Substitutions in a nanobody directed at a DUF29 domain-containing protein

The starting design is a 114-residue nanobody that sits against a largely helical site on a DUF29 domain-containing protein from Morganellaceae, using all three CDRs and part of its framework. All structures and outcomes described here come from computation and remain unverified by experiment.

Target sequence: MSNASKMYHHIKEHIESVRKVSRTGFVENGVTDMVINRACLILSLEYLLSDYRQKHSTVFNALNGKDALIHLVINKYNWLISDVRKMSLNDLLLAITDELSFTKLPDECKNFLSSIHYDKYHNCFEDFPDEEWDTSISQLYL

Starting nanobody: QVQLQESGGGLVQAGGSLRLSCAASGSDISNKDVGWYRQAPGKQREFVAISDDVTAKYAGSVKGRFTISRDNAKNTVYLQMNSLEPEDTAVYYCNVVDVLNSYWGQGTQVTVSA

The two are predicted to dock like this:
């Protein structure tokens, strides 16, 4: 399987661990769809930020982890860094909704998302705990 | 449906070696990704290794000491664990993954004594 597929399953397992979704027991209706939706979101975000780092990092700042997202938002809107650093992850992702559109994603990500029919999974968690996004996972694959 | 059964766990002294096995049934694993995770008491489940037919990737804490492999003729996944440390003490879970599905075993206990 592709690196996108391996990374997706690693992200999905991590989400399930954070949310305490049972591997072997009862899973509530719709929770599985919300986990898949969130895993696709994080996968897409990691591909977006990988491309962003390639274009915008310097020898003085690699834009590691969440810094790439913060820098993208500042660069897009010219908001104060102090204000952007206070934004929740949900609000940051809202601000870059257009950057995460399917057509803008890198080909490897798009090919994987299509292969799993990602667009069937509409249900979203309302919250986004910071620990659900483990930025170290993508380092294994990207 | 893939059914997974781990074996080979036990008690071992620090510096020792163990080989974990994971027998798969119900489907052929030869075209699937295989992996290992572990969970120590009171900790989150931790990634250990994942492999396809070509490449393997390892958690930094085990790289160079652990080796994932498979025997497709026996439909079995292995984890060779060398230079074991007390910090490796955990329940080890076998994992097999296809495009939409992730299958898990029941786990096998590994205990490394000082």
């Amino acid at each position: 399987m592709s690196n996108a597929s391996k990374m997706y399953h690693h992200i999905k397992e991590h989400i399930e661990s954070v949310r305490k979704v049972s591997r072997t027991g009862f899973v509530e209706n719709g929770v599985t769809d919300m986990v898949i939706n969130r895993a696709c979101l994080i996968l897409s975000l990691e591909y977006l930020l990988s491309d962003y780092r390639q274009k915008h990092s310097t020898v003085f700042n690699a834009l590691n982890g969440k810094d790439a997202l913060i820098h993208l938002v500042i660069n897009k809107y010219n908001w104060l860094i102090s204000d952007v650093r206070k934004m929740s992850l949900n609000d940051l992702l809202l601000a870059i909704t257009d950057e995460l559109s399917f057509t803008k994603l890198p080909d490897e990500c798009k090919n994987f998302l299509s292969s799993i029919h990602y667009d069937k999974y509409h249900n979203c968690f309302e919250d986004f705990p910071d620990e659900e996004w483990d930025t170290s996972i993508s380092q294994l694959y990207l | 449906q893939v059914q997974l059964q781990e074996s080979g766990g036990g008690l071992v002294q620090a510096g020792g070696s163990l080989r974990l096995s994971c027998a798969a049934s119900g489907s052929d694993i030869s075209n699937k990704d295989v992996g290992w995770y572990r969970q120590a008491p009171g900790k989150q489940r931790e990634f250990v290794a994942i492999s396809d037919d070509v490449t393997a990737k390892y958690a930094g804490s085990v790289k160079g000491r652990f080796t994932i492999s498979r025997d497709n003729a026996k439909n079995t996944v292995y984890l060779q664990m060398n230079s074991l440390e007390p910090e490796d003490t955990a329940v080890y879970y076998c994992n097999v993954v296809d495009v939409l599905n992730s299958y898990w075993g029941q786990g096998t206990q590994v205990t490394v004594s000082a």

Numbering runs sequentially along each chain, not by an antibody scheme. The nanobody's Asp33 (CDR1) and Asp52 (CDR2) form salt bridges with target Lys6, while its CDR3 backbone hydrogen-bonds to target His9. In the framework, Tyr37, Arg45 and Trp104 gather around target Glu13, and Phe47 rests on target His10 and Leu140. Every substitution is in the nanobody, and each mutant is compared with the template, the best design up to that point.

Asp52Gln replaces a CDR2 carboxylate that lies against target Lys6 and pairs with its charge. The mutant is predicted to bind worse. It cannot be placed reliably on the target, and the loss of the salt bridge is a likely cause.

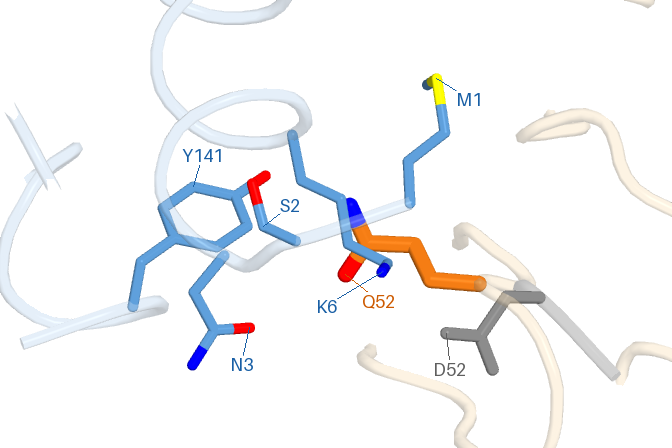
Asp52Gln is overlaid on the template's pose near target Met1 and Lys6, with the old side chain gray, the new one orange and target residues blue. Throughout, dashed lines are the polar contacts of just the one model drawn; only those that persist from model to model count as bonds in the text.

Lys57Ile alters a CDR2 residue that lies on target Leu140 and Tyr141 and hydrogen-bonds to the Leu140 backbone. Predicted affinity is much higher, and this mutant becomes the template. Isoleucine gives up the hydrogen bond but keeps both packing partners, while nanobody Asp33 gains a bond to the target Met1 backbone. The hydrophobic patch probably prefers a nonpolar neighbor to a charge that must shed water.

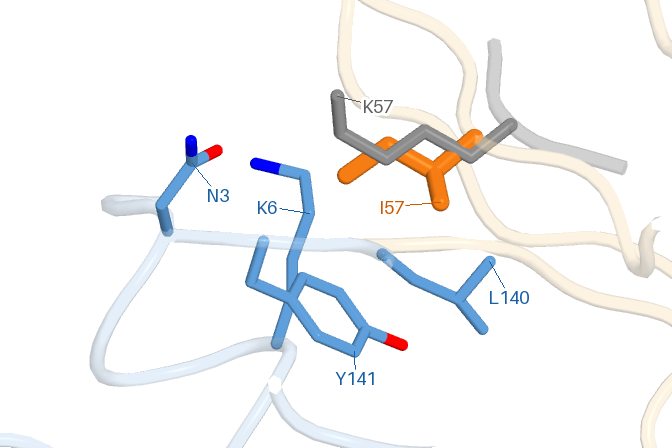
Lys57Ile is shown beside target Leu140 and Tyr141.

Ser51Ala + Asp52Glu + Tyr58Glu changes the Lys6 salt-bridge partner and two CDR2 residues that only graze target Lys6 and Leu140, respectively. The combination is predicted to be very damaging, and no dependable binding mode emerges. Keeping a negative charge at 52 is thus no guarantee, although the longer side chain cannot be blamed separately from the other changes.

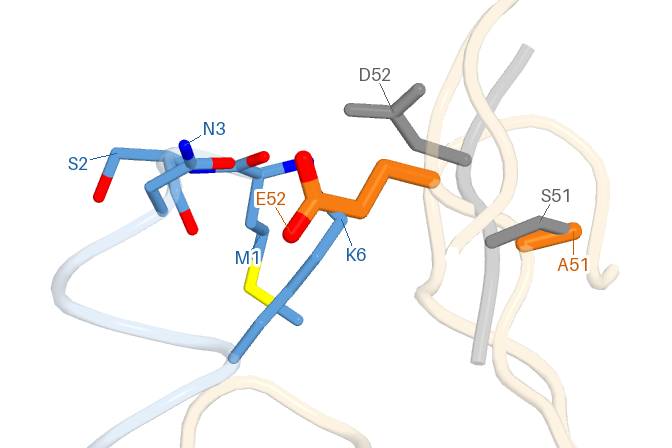
Asp52Glu and Ser51Ala are overlaid on the template's pose near target Met1 and Lys6.

In Lys32Asp + Val97Phe + Leu100Glu, the original CDR1 lysine has no lasting target contact, while the CDR3 valine and leucine rest on target His9 and Ile116, respectively. This mutant is predicted to bind more tightly and is carried forward. Phe97 stays on His9, and Asp32 remains out of contact. Glu100 packs against target Ile36 and Tyr121, forms a salt bridge with Lys120, and hydrogen-bonds to Tyr121 and, through backbone, to Lys12. Nanobody Asp33 shifts from target Met1 toward Ser5 and His9. The new polar contacts plausibly help, but no substitution can be credited alone.

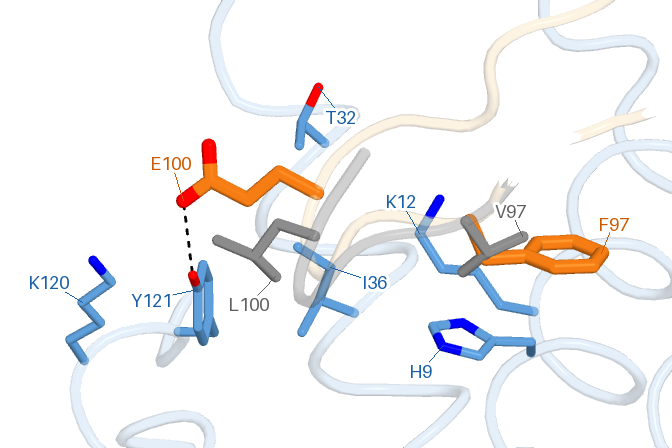
Leu100Glu and Val97Phe are shown near target His9, Lys120 and Tyr121, with the old binder overlaid on the new pose.

Asp33Thr + Ile57Val + Ser102Trp involves the aspartate that hydrogen-bonds to target Ser5 and the Lys6 backbone, the isoleucine on target Lys6, Leu140 and Tyr141, and a CDR3 serine that skims target Lys12, Glu13 and Glu16. The set is expected to reduce affinity sharply. Val57 keeps its partners, and Trp102 packs more fully and hydrogen-bonds to Glu16, but Thr33 retains only packing on target His9. The lost Asp33 hydrogen bonds may outweigh the added contact.

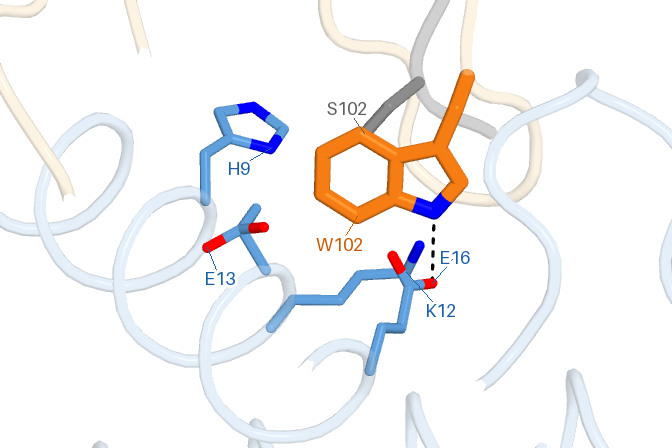
Ser102Trp is shown beside target Lys12, Glu13 and Glu16.

Ile57Val + Asp98Glu + Ser102Thr revisits positions 57 and 102 and lengthens a CDR3 aspartate that brushes target His9. The mutant is predicted to bind better and becomes the template. Val57 stays on target Leu140 and Tyr141 but leaves Lys6, and both CDR3 residues remain peripheral. These contacts do not explain the gain, though it suggests that valine was not the main problem in the preceding mutant.

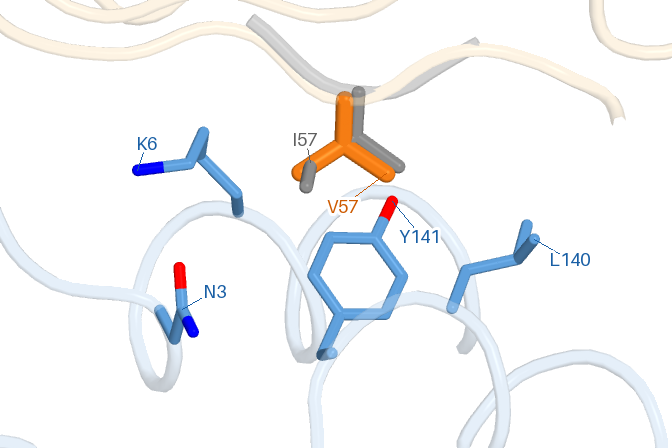
Ile57Val is shown with target Lys6, Leu140 and Tyr141.

Ile50Val + Phe97Leu + Glu98Ser shrinks a CDR2 residue lying on target Lys6 and Tyr141, together with two CDR3 residues next to target His9. Predicted affinity is lower. Each keeps its partners, but nanobody Asp33 loses a hydrogen bond to His9 and Asp52 no longer packs against Lys6. Smaller side chains may support this region less well.

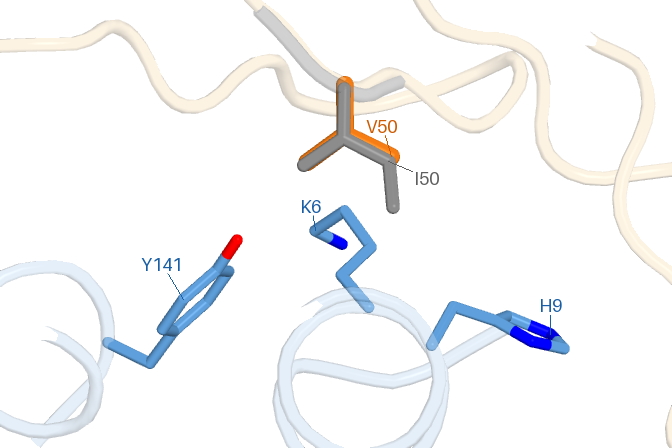
Ile50Val is shown with target Lys6, His9 and Tyr141.

Asp52Asn + Phe97Leu + Val99Ile affects the salt bridge to target Lys6, the ring on target His9, and a CDR3 valine that touches target Ile116 and makes a backbone hydrogen bond with Tyr8. The mutant is predicted to bind far more weakly, and its placement is uncertain. Asparagine has the size of aspartate without the charge, which makes it a plausible contributor.

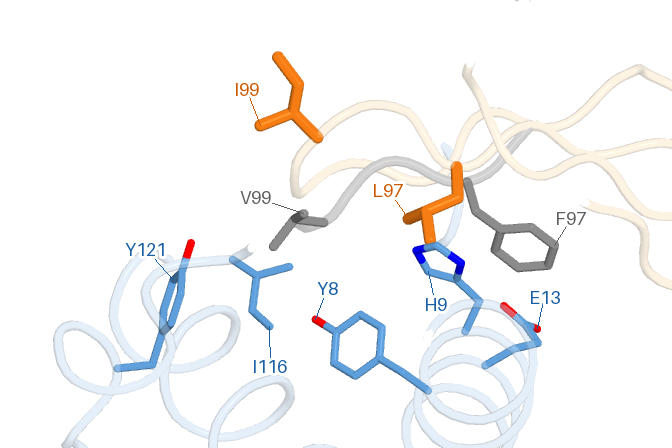
Phe97Leu and Val99Ile are overlaid on the template's pose near target Tyr8, His9 and Ile116.

Glu98Tyr + Glu100Asp + Thr102Leu changes two peripheral CDR3 residues and shortens the glutamate that contacts target Lys12, Ile36 and Tyr121. Predicted affinity is much lower, with no reliable complex to inspect. Aspartate may fall short of Tyr121, or the bulkier neighbors may disturb the loop.

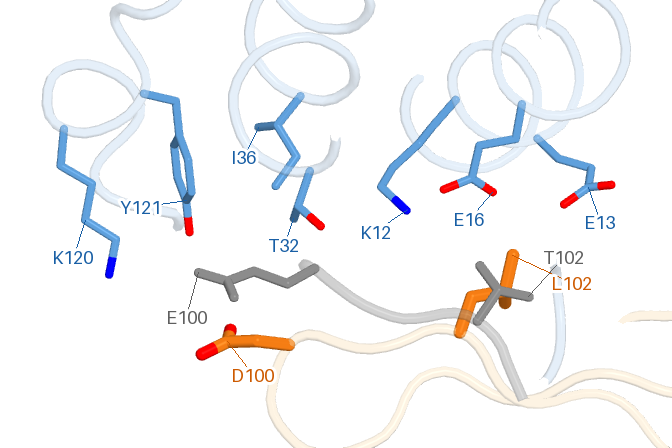
Glu100Asp and Thr102Leu are overlaid on the template's pose near target Lys12, Ile36 and Tyr121.

Phe97Ile exchanges the ring on target His9 for a branched aliphatic group. This substitution is predicted to be damaging. Ile97 still touches His9, and nanobody Val99 and Thr102 gain contacts with target Tyr121 and Lys12, respectively, but Asp52 loses its packing on target Lys6. A flat aromatic face probably suits the histidine better.

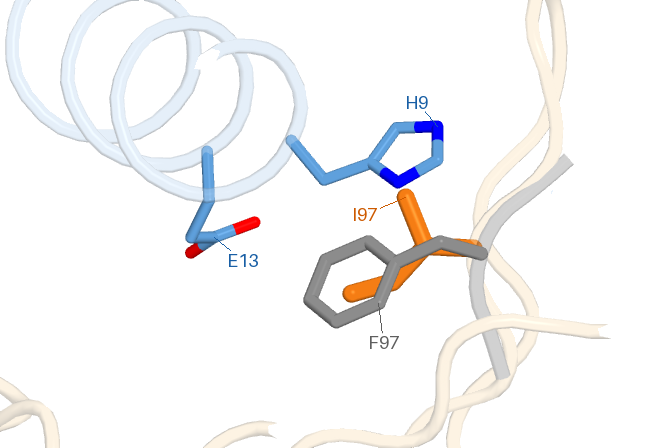
Phe97Ile is shown with target His9 and Glu13.

Tyr58Leu + Glu98Asn + Val99Ile replaces residues at the fringes of target Leu140 and His9, along with the valine on target Ile116. The mutant is predicted to bind worse. Its new residues make the same contacts as the old, but nanobody Glu100 loses its backbone hydrogen bond with target Lys12, perhaps because the larger Ile99 nudges the loop.

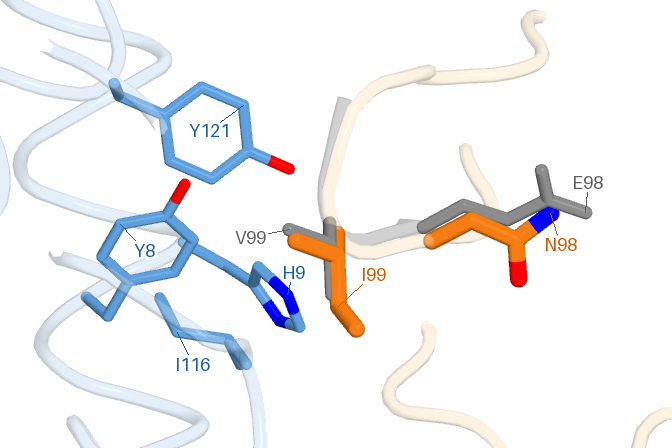
Val99Ile and Glu98Asn are shown with target Tyr8, His9 and Ile116.

Val99Pro + Asn101Asp + Thr102Tyr changes the same valine and two CDR3 residues in light contact with target Lys12. Together they are expected to reduce affinity. Pro99 preserves the valine's contacts, Asp101 drifts from the target, Tyr102 packs and hydrogen-bonds at target His9, and Glu100 regains a salt bridge with target Lys120, which the template lacks. The contacts offer no clear reason for the decline.

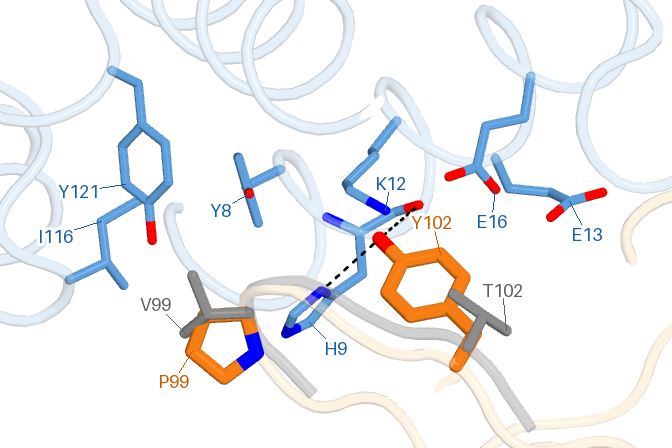
Val99Pro and Thr102Tyr are shown with target Tyr8, His9, Lys12 and Ile116.

Asp52Ile puts a hydrophobic group where aspartate touches target Met1 and pairs with Lys6. The mutant is predicted to bind far worse. Ile52 still packs against Lys6 but cannot balance its charge, and a renewed bridge between nanobody Glu100 and target Lys120 apparently does not compensate.

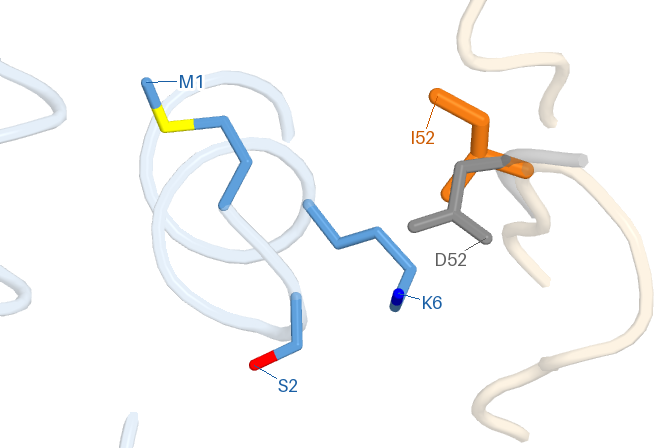
Asp52Ile is shown with target Met1, Ser2 and Lys6.

Asp52Trp places a large aromatic ring at the same site beside target Met1 and Lys6. Predicted affinity is much lower. Trp52 touches only Met1, which again suggests that packing cannot replace the salt bridge.

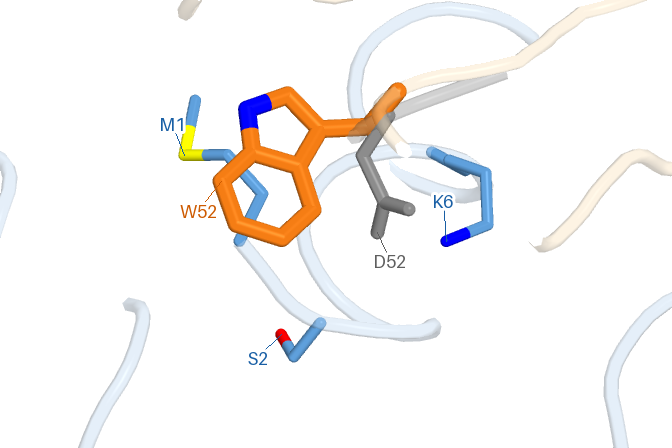
Asp52Trp is shown with target Met1, Ser2 and Lys6.

Val57Pro + Phe97Pro + Val99Asn replaces the hydrophobic residues on target Leu140 and Tyr141, His9, and Ile116, respectively. The mutant is predicted to bind much more weakly and has no well-defined position on the target. The prolines may distort the backbone, and asparagine is probably a poor partner for Ile116.

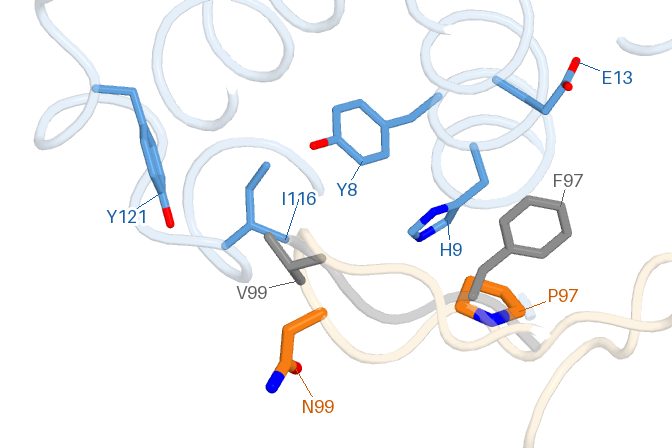
Val99Asn and Phe97Pro are overlaid on the template's pose near target Tyr8, His9 and Ile116.

The best design overall differs from the start by Lys32Asp + Lys57Val + Val97Phe + Asp98Glu + Leu100Glu + Ser102Thr. It is predicted to bind far better than the starting nanobody, and its interface is modelled with confidence.

Final nanobody: QVQLQESGGGLVQAGGSLRLSCAASGSDISNDDVGWYRQAPGKQREFVAISDDVTAVYAGSVKGRFTISRDNAKNTVYLQMNSLEPEDTAVYYCNVFEVENTYWGQGTQVTVSA

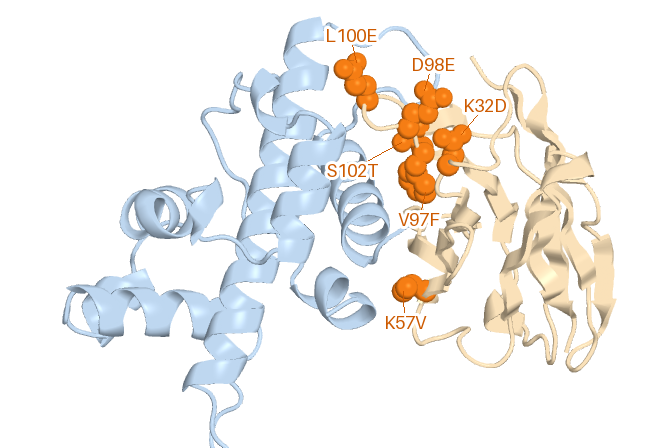
The final complex is shown with the target pale blue, the binder pale orange and side chains that differ from the start as orange spheres.

For this target, the predictions favor aspartate at nanobody position 52 to pair with target Lys6, a compact hydrophobic residue at 57 on target Leu140 and Tyr141, and an aromatic ring at 97 against target His9. Single substitutions support these preferences. Evidence from combined changes also favors Asp33 for hydrogen bonds around target Ser5 and His9, Val99 on target Ile116, Glu100 reaching target Tyr121, and a small polar residue at 102. The framework contacts around target Glu13 and His10 persist but were never varied. The predictions argue against neutralizing Asp52, placing lysine at 57, replacing the ring at 97 with an aliphatic group, and adding bulk at 102 merely to gain contact.